Designing a minibinder for a YHS domain-containing protein from Leptolyngbyaceae

Target sequence: MVPTNLAGLVAIPQALPHFNLDEQGWALRGYDPVAYFDENRAIKGSQQFITEWEGALWSFISAENRDLFTNNPETYAPANGGYCTFGVVLAKKFDGDPNVWLLHNKRLYVFLNEEVKSQFLQDINDNLAKVESNWPQIKDKSSEALES

Starting binder sequence: QPLSPAARRRIARFDRLLARIAREDPGLGPITYEGFLAARRAEGVPAGLSPPEAFAREVAPLVLRHRQRRSERRLAEYLRQ

Backbone model:
């Protein structure tokens, strides 16, 4: 039994730092990170199939997907902690919507909304280069710290 | 009636978050744990949940909507520069 995530008043995260978690501690708002790769769809996981990894809760549509994740979490976890990928181009942390996503070079990226995703795709190679440069610099900073 | 000190601190932090939401998203009005209890006094809370759990479940979608709207406003602000 795993009552903590259902019992849950989770401590309010202070925009700490490298995963975008909801108020109950779920990465990707509980969407299954493996399903993007296997099903090419955003699918919300089930409370029957969960794990904790790197201080975040992760849920899945099946035990098989959970096992795939736990064996290779970096393969399936969203890039940039699940923050908006275009936000990272700007060296900021914005919310990433699990329903606005991209698989590119075997990595999962999420975006704030479709307009932002479209803008990112207009210069994808330059934008990804900026993401790769910026993420290590902002990874451990709160969203509030990045605004000053 | 006796909440643990840890539960009290969690509720207080959640109330502060909701107060910020009310300031930044006009029309959402202040939502507090005590107000939630007052509104639910005659109806009770869902079976199988403590009052703090029911409160958290009730406000979770609001918090997510606020976070998305806040991000949209800040990004639009940066892009206008």
């Amino acid at each position: 039994m795993v009552p903590t995530n259902l019992a849950g008043l989770v401590a309010i995260p202070q925009a700490l730092p490298h995963f975008n978690l909801d108020e109950q501690g779920w990465a990707l708002r509980g969407y299954d990170p493996v399903a993007y790769f296997d099903e090419n769809r955003a699918i919300k996981g089930s409370q029957q199939f969960i794990t904790e990894w790197e201080g975040a809760l992760w849920s899945f549509i099946s035990a098989e997907n959970r096992d795939l994740f736990t064996n290779n979490p970096e393969t399936y976890a969203p890039a940039n902690g699940g923050y908006c990928t275009f936000g990272v181009v700007l060296a900021k942390k914005f919310d990433g919507d699990p329903n606005v996503w991209l698989l590119h070079n075997k990595r999962l990226y999420v975006f704030l909304n479709e307009e932002v995703k479209s803008q990112f795709l207009q210069d994808i190679n330059d934008n990804l280069a900026k993401v790769e440069s910026n993420w290590p610099q902002i990874k451990d900073k709160s969203s509030e710290a990045l605004e000053s | 009636q006796p909440l643990s000190p840890a539960a009290r601190r969690r509720i207080a932090r959640f109330d502060r978050l909701l107060a910020r939401i009310a300031r930044e998203d006009p029309g959402l009005g202040p939502i507090t744990y005590e107000g939630f209890l007052a509104a639910r006094r005659a109806e009770g809370v869902p079976a199988g949940l403590s009052p703090p759990e029911a409160f958290a479940r009730e406000v979770a979608p609001l918090v997510l909507r606020h976070r998305q709207r806040r991000s949209e406003r800040r990004l639009a602000e940066y892009l206008r520069q």

All structures and binding effects described here are computed predictions, and none has been measured.

1. Binder Ser71, in helix 3, lies against the target's Phe94 and Leu112 and hydrogen-bonds to its Asp95 backbone. Is the Ser71 to Phe mutant predicted to out-bind the starting design? No, it falls far short, and no reliable binding pose emerges. A phenyl ring is probably too bulky here, and it cannot hydrogen-bond. The starting sequence remains the working design.

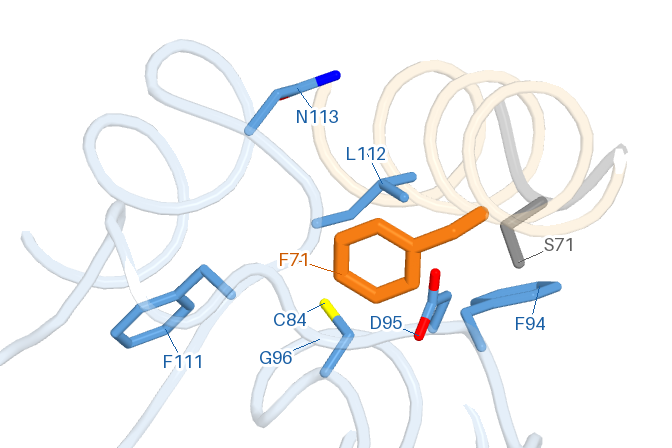
Ser71 to Phe, overlaid on the earlier design's pose near target Phe94, Asp95 and Leu112, with the old side chain gray, the new one orange and target residues blue. Throughout, dashed lines are the polar contacts of just the one model drawn; the text goes by what most predictions agree on, which may be fewer bonds.

2. Binder Phe14, in helix 1, grazes the target's Leu9. Does Phe14 to Ile leave predicted binding increased, decreased or unchanged? Essentially unchanged. Ile14 makes no lasting target contact, while binder Arg67 settles against target Asp95. The ring apparently contributes little, and the replacement is not kept.

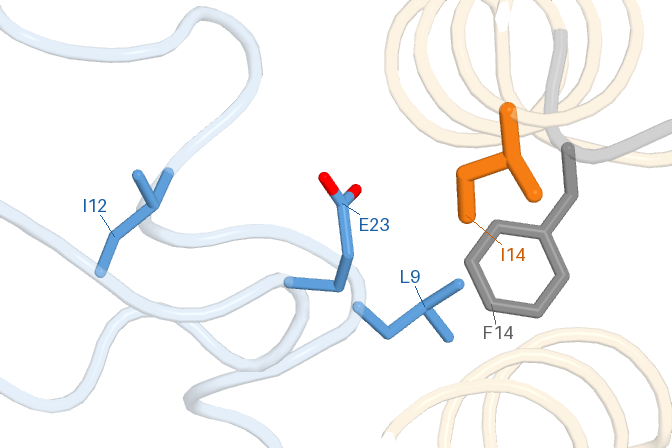
Phe14 to Ile, with target Leu9, Ile12 and Glu23.

3. Binder Ala60, in helix 3, brushes target Gln24, as Phe14 does target Leu9. What does pairing Phe14 to Ile with Ala60 to Met do to the modelled strength of the complex? Nothing notable. The binder shifts, bringing Ile14 against target Leu9 and Glu23, and Met60 against Glu23 and Gln24. Binder Val63 loses target Glu23 and binder Leu75 loses target Val116, so gains and losses may cancel. Neither replacement is kept.

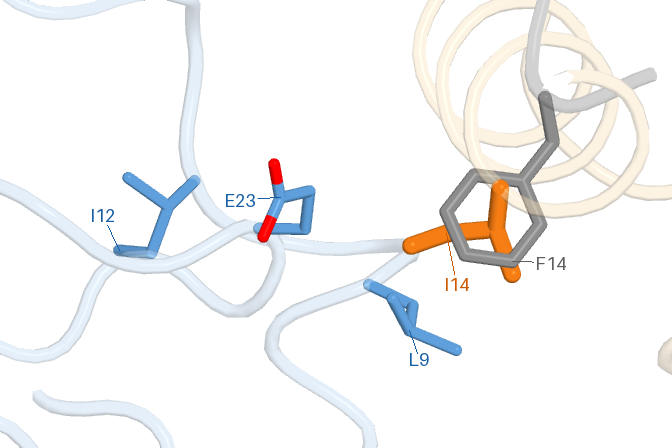
Phe14 to Ile in the double mutant, with target Leu9, Ile12 and Glu23.

4. Binder Arg10, in helix 1, rests on the target's Leu9 and Val10. Is Arg10 to Ala expected to improve or worsen binding? Neither; it looks neutral. Ala10 still reaches Val10, and binder Leu17 now meets target Glu23. The long, charged side chain seems dispensable, but the working design stays as it is.

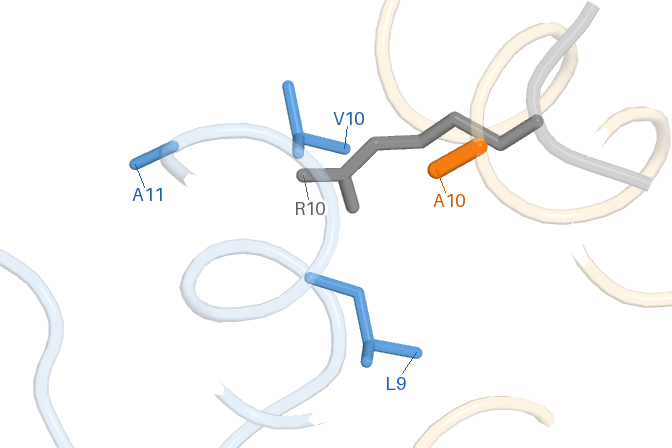
Arg10 to Ala, with target Leu9, Val10 and Ala11.

5. Binder Ala56, in helix 3, sits against target Leu9, which Phe14 also skims. Can a mutant with Phe14 to Val and Ala56 to Ser beat the working design in predicted binding? No, it ties. Val14 has no steady partner, and Ser56 only grazes target Leu9 and Gln24. Binder Arg10 gains contact with target Leu6, and binder Tyr78 hydrogen-bonds to target Glu147, perhaps compensating. Both replacements are dropped.

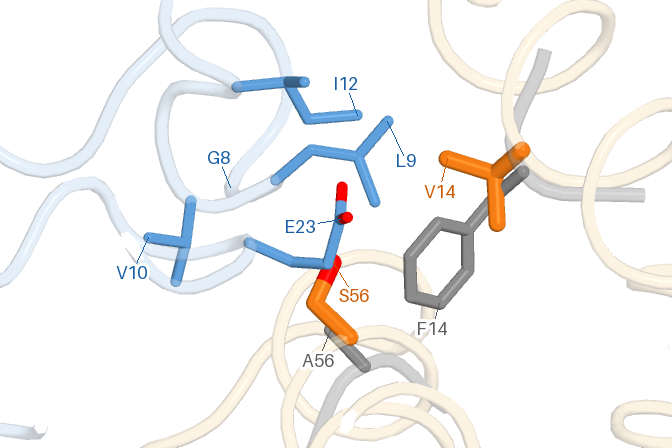
Ala56 to Ser and Phe14 to Val, with target Leu9, Val10, Ile12 and Glu23.

6. Binder Gln68, in helix 3, lightly touches the target's Arg29, Asp95, Asp97 and Leu112. With Gln68 to Arg, is computed binding increased, decreased or unchanged? About unchanged. Arg68 forms a salt bridge with Asp97 but also approaches the positive Arg29. Attraction and repulsion plausibly offset each other, and Gln68 stays.

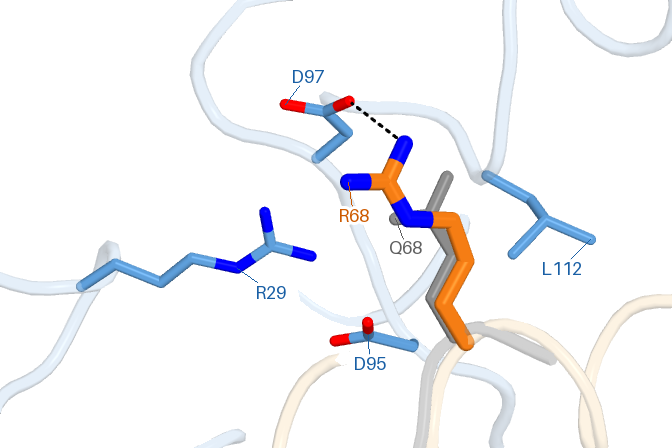
Gln68 to Arg, with target Arg29, Asp95, Asp97 and Leu112.

7. Binder Glu53, in helix 3, leans on target Ala7. What does Glu53 to Met do to the predicted strength of the complex? Very little. Met53 finds no stable contact, which suggests that neither the charge nor the touch on Ala7 matters much. Glu53 stays.

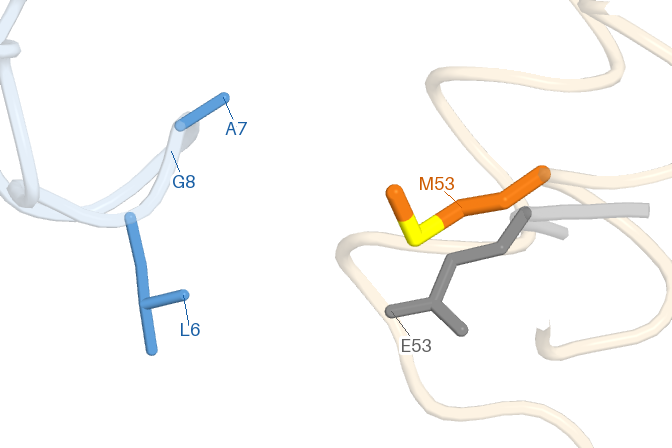
Glu53 to Met, with target Leu6, Ala7 and Gly8.

8. Binder Arg10 contacts target Leu9 and Val10. Does the charge reversal Arg10 to Glu improve or worsen modelled binding? Neither, to any clear degree. Glu10 merely skims target Leu6, Gly8 and Ile12. Meanwhile binder Arg13 forms a salt bridge with target Glu23, and binder Phe14 and Pro52 meet target Leu6 and Ala7, respectively. Contacts with the target's N-terminal stretch seem easily exchanged. Arg10 stays.

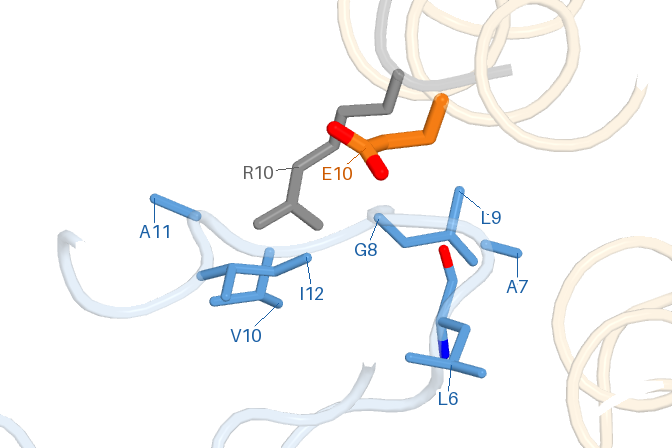
Arg10 to Glu, with the target stretch from Leu6 to Ile12.

9. Binder Ser71 touches target Phe94 and Leu112 and hydrogen-bonds to the Asp95 backbone. Is the Ser71 to Asp mutant predicted to out-bind the working design? Yes, and it becomes the new working design. Asp71 keeps those contacts, despite lying near the like charge of Asp95. Binder Leu17 and Arg67 gain contact with target Glu23 and Asp95, respectively, while binder Arg74 loses its salt bridge to target Glu147 and binder Leu75 leaves target Leu112. A compact polar residue seems to fit, but the contacts do not explain why Asp outdoes Ser.

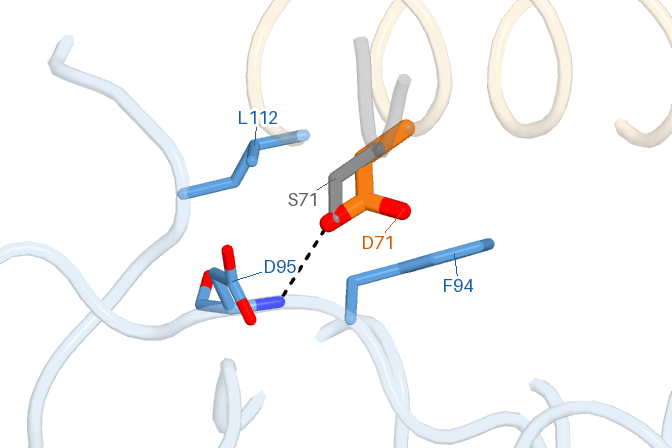
Ser71 to Asp, with target Phe94, Asp95 and Leu112.

10. Binder Arg67, in helix 3, hydrogen-bonds to target Asn20 and the Leu21 backbone, and forms salt bridges with target Glu23 and Asp95. Does Arg67 to Leu leave predicted binding increased, decreased or unchanged? Sharply decreased, with no dependable pose for the mutant. Leucine offers neither charge nor side-chain hydrogen bonds, so it probably removes an anchor linking two target loops. Arg67 stays.

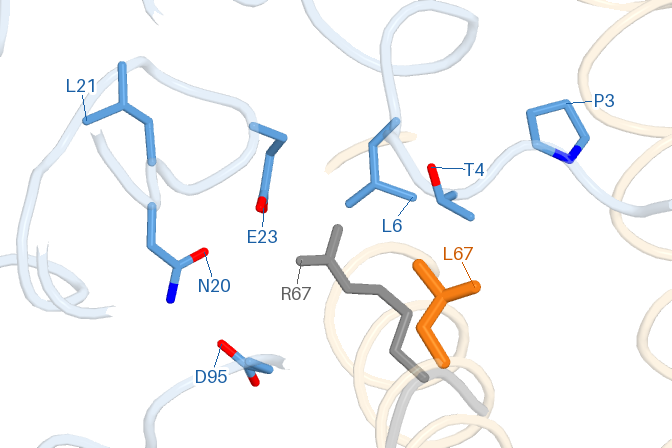
Arg67 to Leu, with target Asn20, Leu21, Glu23 and Asp95.

11. In the working design, binder Phe14 now lies against target Glu23. What does Phe14 to Gln do to the computed strength of the complex? Nothing of note. The binder shifts, Gln14 holds no steady contact, and binder Leu17 also leaves Glu23. Together with the Ile and Val mutants, this suggests a tolerant position. Phe14 stays.

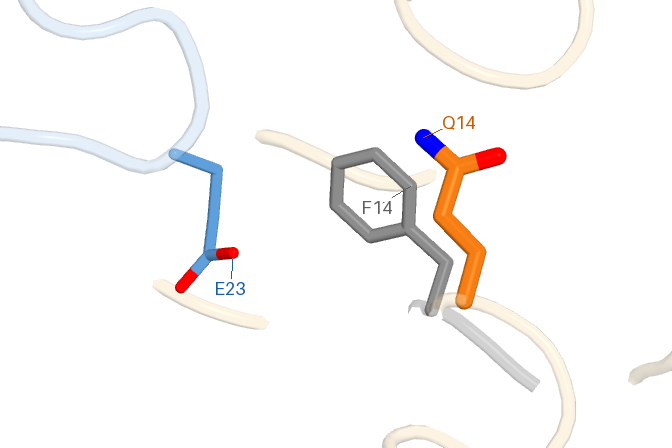
Phe14 to Gln, with target Glu23.

12. Binder Glu53 now rests on target Leu9, while binder Asp71 contacts target Phe94, Leu112 and the Asp95 backbone. Are Glu53 to Asp and Asp71 to Thr together expected to improve or worsen binding? They worsen it greatly, leaving no trustworthy pose, and are discarded. Branched threonine may fit poorly at position 71, which has proved more sensitive than position 53, but neither replacement is tested alone.

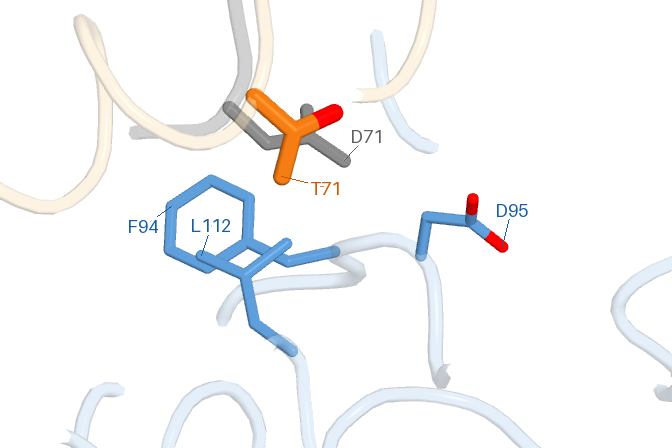
Asp71 to Thr, with target Phe94, Asp95 and Leu112.

13. Binder Ser4, in a loop near the N-terminus, has no regular contact with the target. Can the Ser4 to Gly mutant surpass the working design in predicted binding? No, the two are about level. Gly4 also lies away from the interface, the likely reason, although binder Arg13 gains a salt bridge with target Glu23. Ser4 stays.

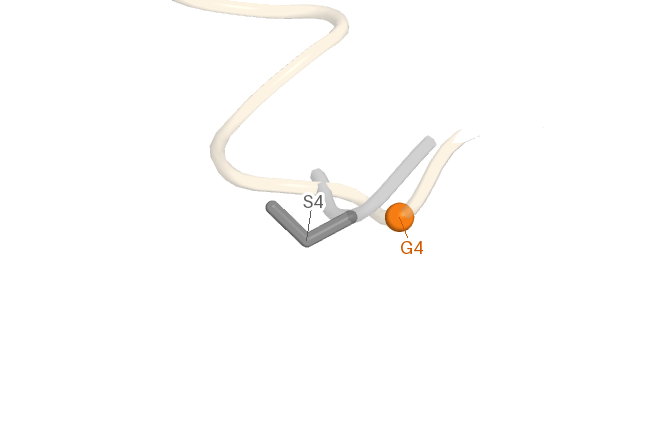
Ser4 to Gly, with the old binder overlaid on the new pose and no target residue close enough to draw.

14. Binder Leu75, in helix 3, nestles against target Phe86, Phe94 and Val116, and binder Glu53 touches target Leu9. With Glu53 to Met and Leu75 to Ala, is modelled binding increased, decreased or unchanged? Roughly unchanged. Met53 brushes target Leu6, and Ala75 retains only Phe94. Binder Arg74 regains its salt bridge with target Glu147, which may offset the lost hydrophobic contact. Neither replacement is kept.

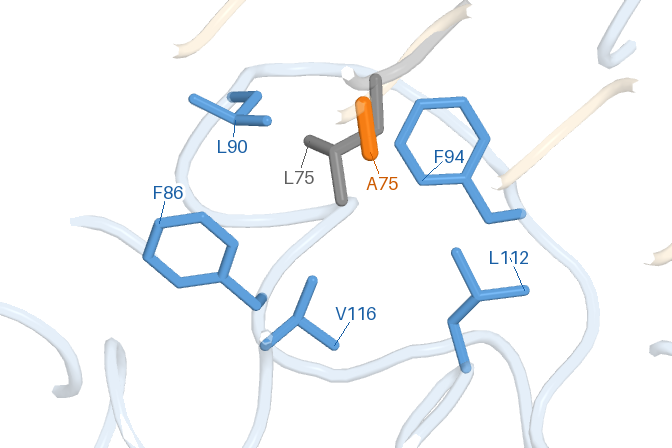
Leu75 to Ala, with target Phe86, Leu90, Phe94, Leu112 and Val116.

15. Binder Leu17, in helix 1, lies against target Glu23. What does Leu17 to Lys do to the predicted strength of the complex? Nothing notable. Lys17 forms a salt bridge with Glu23, and binder Tyr78 hydrogen-bonds to target Lys92. A flexible ion pair may barely repay the cost of shedding water. Leu17 stays.

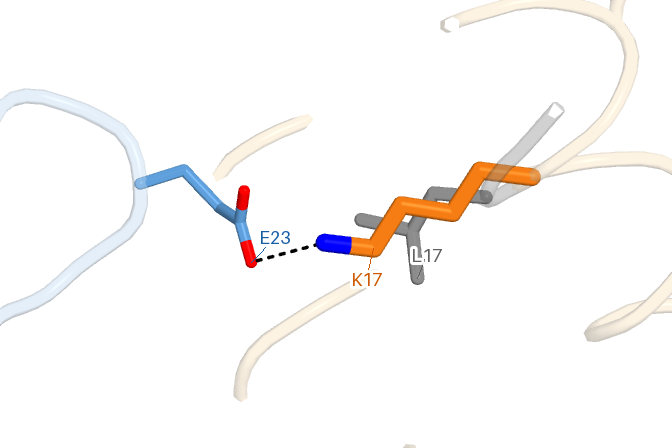
Leu17 to Lys, with target Glu23.

16. Binder Leu17 contacts target Glu23, and binder Ala56 grazes target Leu9 and Gln24. Do Leu17 to Ser and Ala56 to Glu together improve or worsen predicted binding? They improve it greatly, and both enter the working design. Ser17 hydrogen-bonds to Glu23, and Glu56 to Gln24. Binder Arg13 now hydrogen-bonds to the Glu23 backbone and binder Arg10 meets Gln24, while binder Val63 loses Glu23. Matching this polar loop with hydrogen-bonding partners probably explains the gain, though neither replacement can be credited alone.

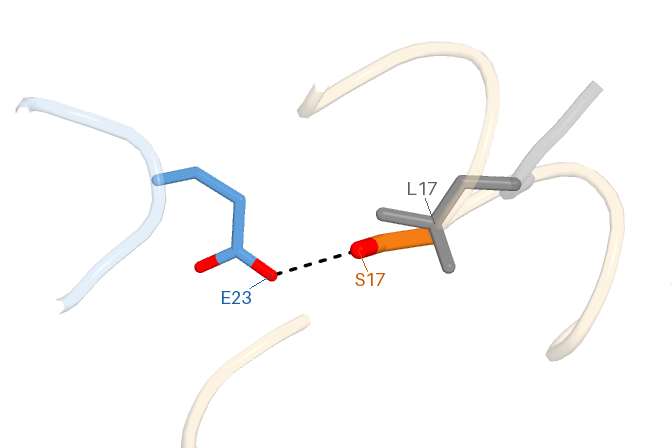
Leu17 to Ser, with target Glu23.

The best design overall carries Leu17 to Ser, Ala56 to Glu and Ser71 to Asp. It is predicted to bind far better than the starting design, with a confidently modelled interface.

Final binder sequence: QPLSPAARRRIARFDRSLARIAREDPGLGPITYEGFLAARRAEGVPAGLSPPEAFEREVAPLVLRHRQRRDERRLAEYLRQ

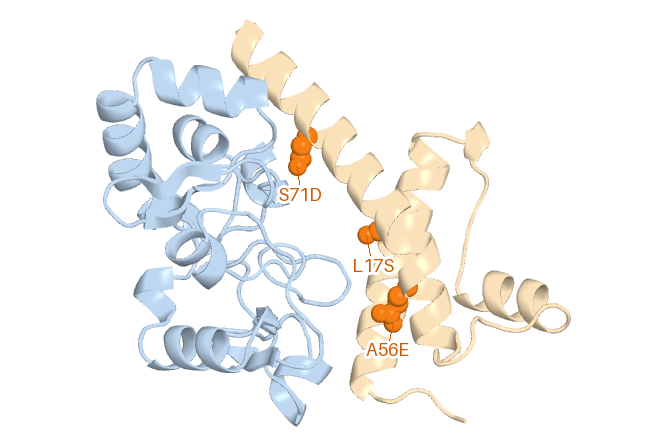
The whole final complex, with the target pale blue, the binder pale orange and the side chains that differ from the start as orange spheres.

For this target, the predictions favor a binder anchored by helix 3. Binder position 67 suits arginine, which reaches target Asn20, Leu21, Glu23 and Asp95. Position 71 suits a compact polar residue against target Phe94, Leu112 and the Asp95 backbone, with Asp preferred to Ser. They also favor hydrogen-bonding partners for target Glu23 and Gln24, supplied by binder Ser17 and Glu56 as a pair, with Arg13 alongside.

Around this core, binder Arg70 and Arg74 pair with target Glu147, and binder Leu75, Tyr78 and Leu79 cover a largely hydrophobic surface including target Phe86, Phe94 and Val116, although a mutant with Ala75 holds level. The replacements tried at binder positions 4, 10 and 14, and Met at 53, make little predicted difference, as do the salt bridges added through Lys17 or Arg68. The predictions argue against Leu at 67, a bulky ring at 71, and Thr71 combined with Asp53.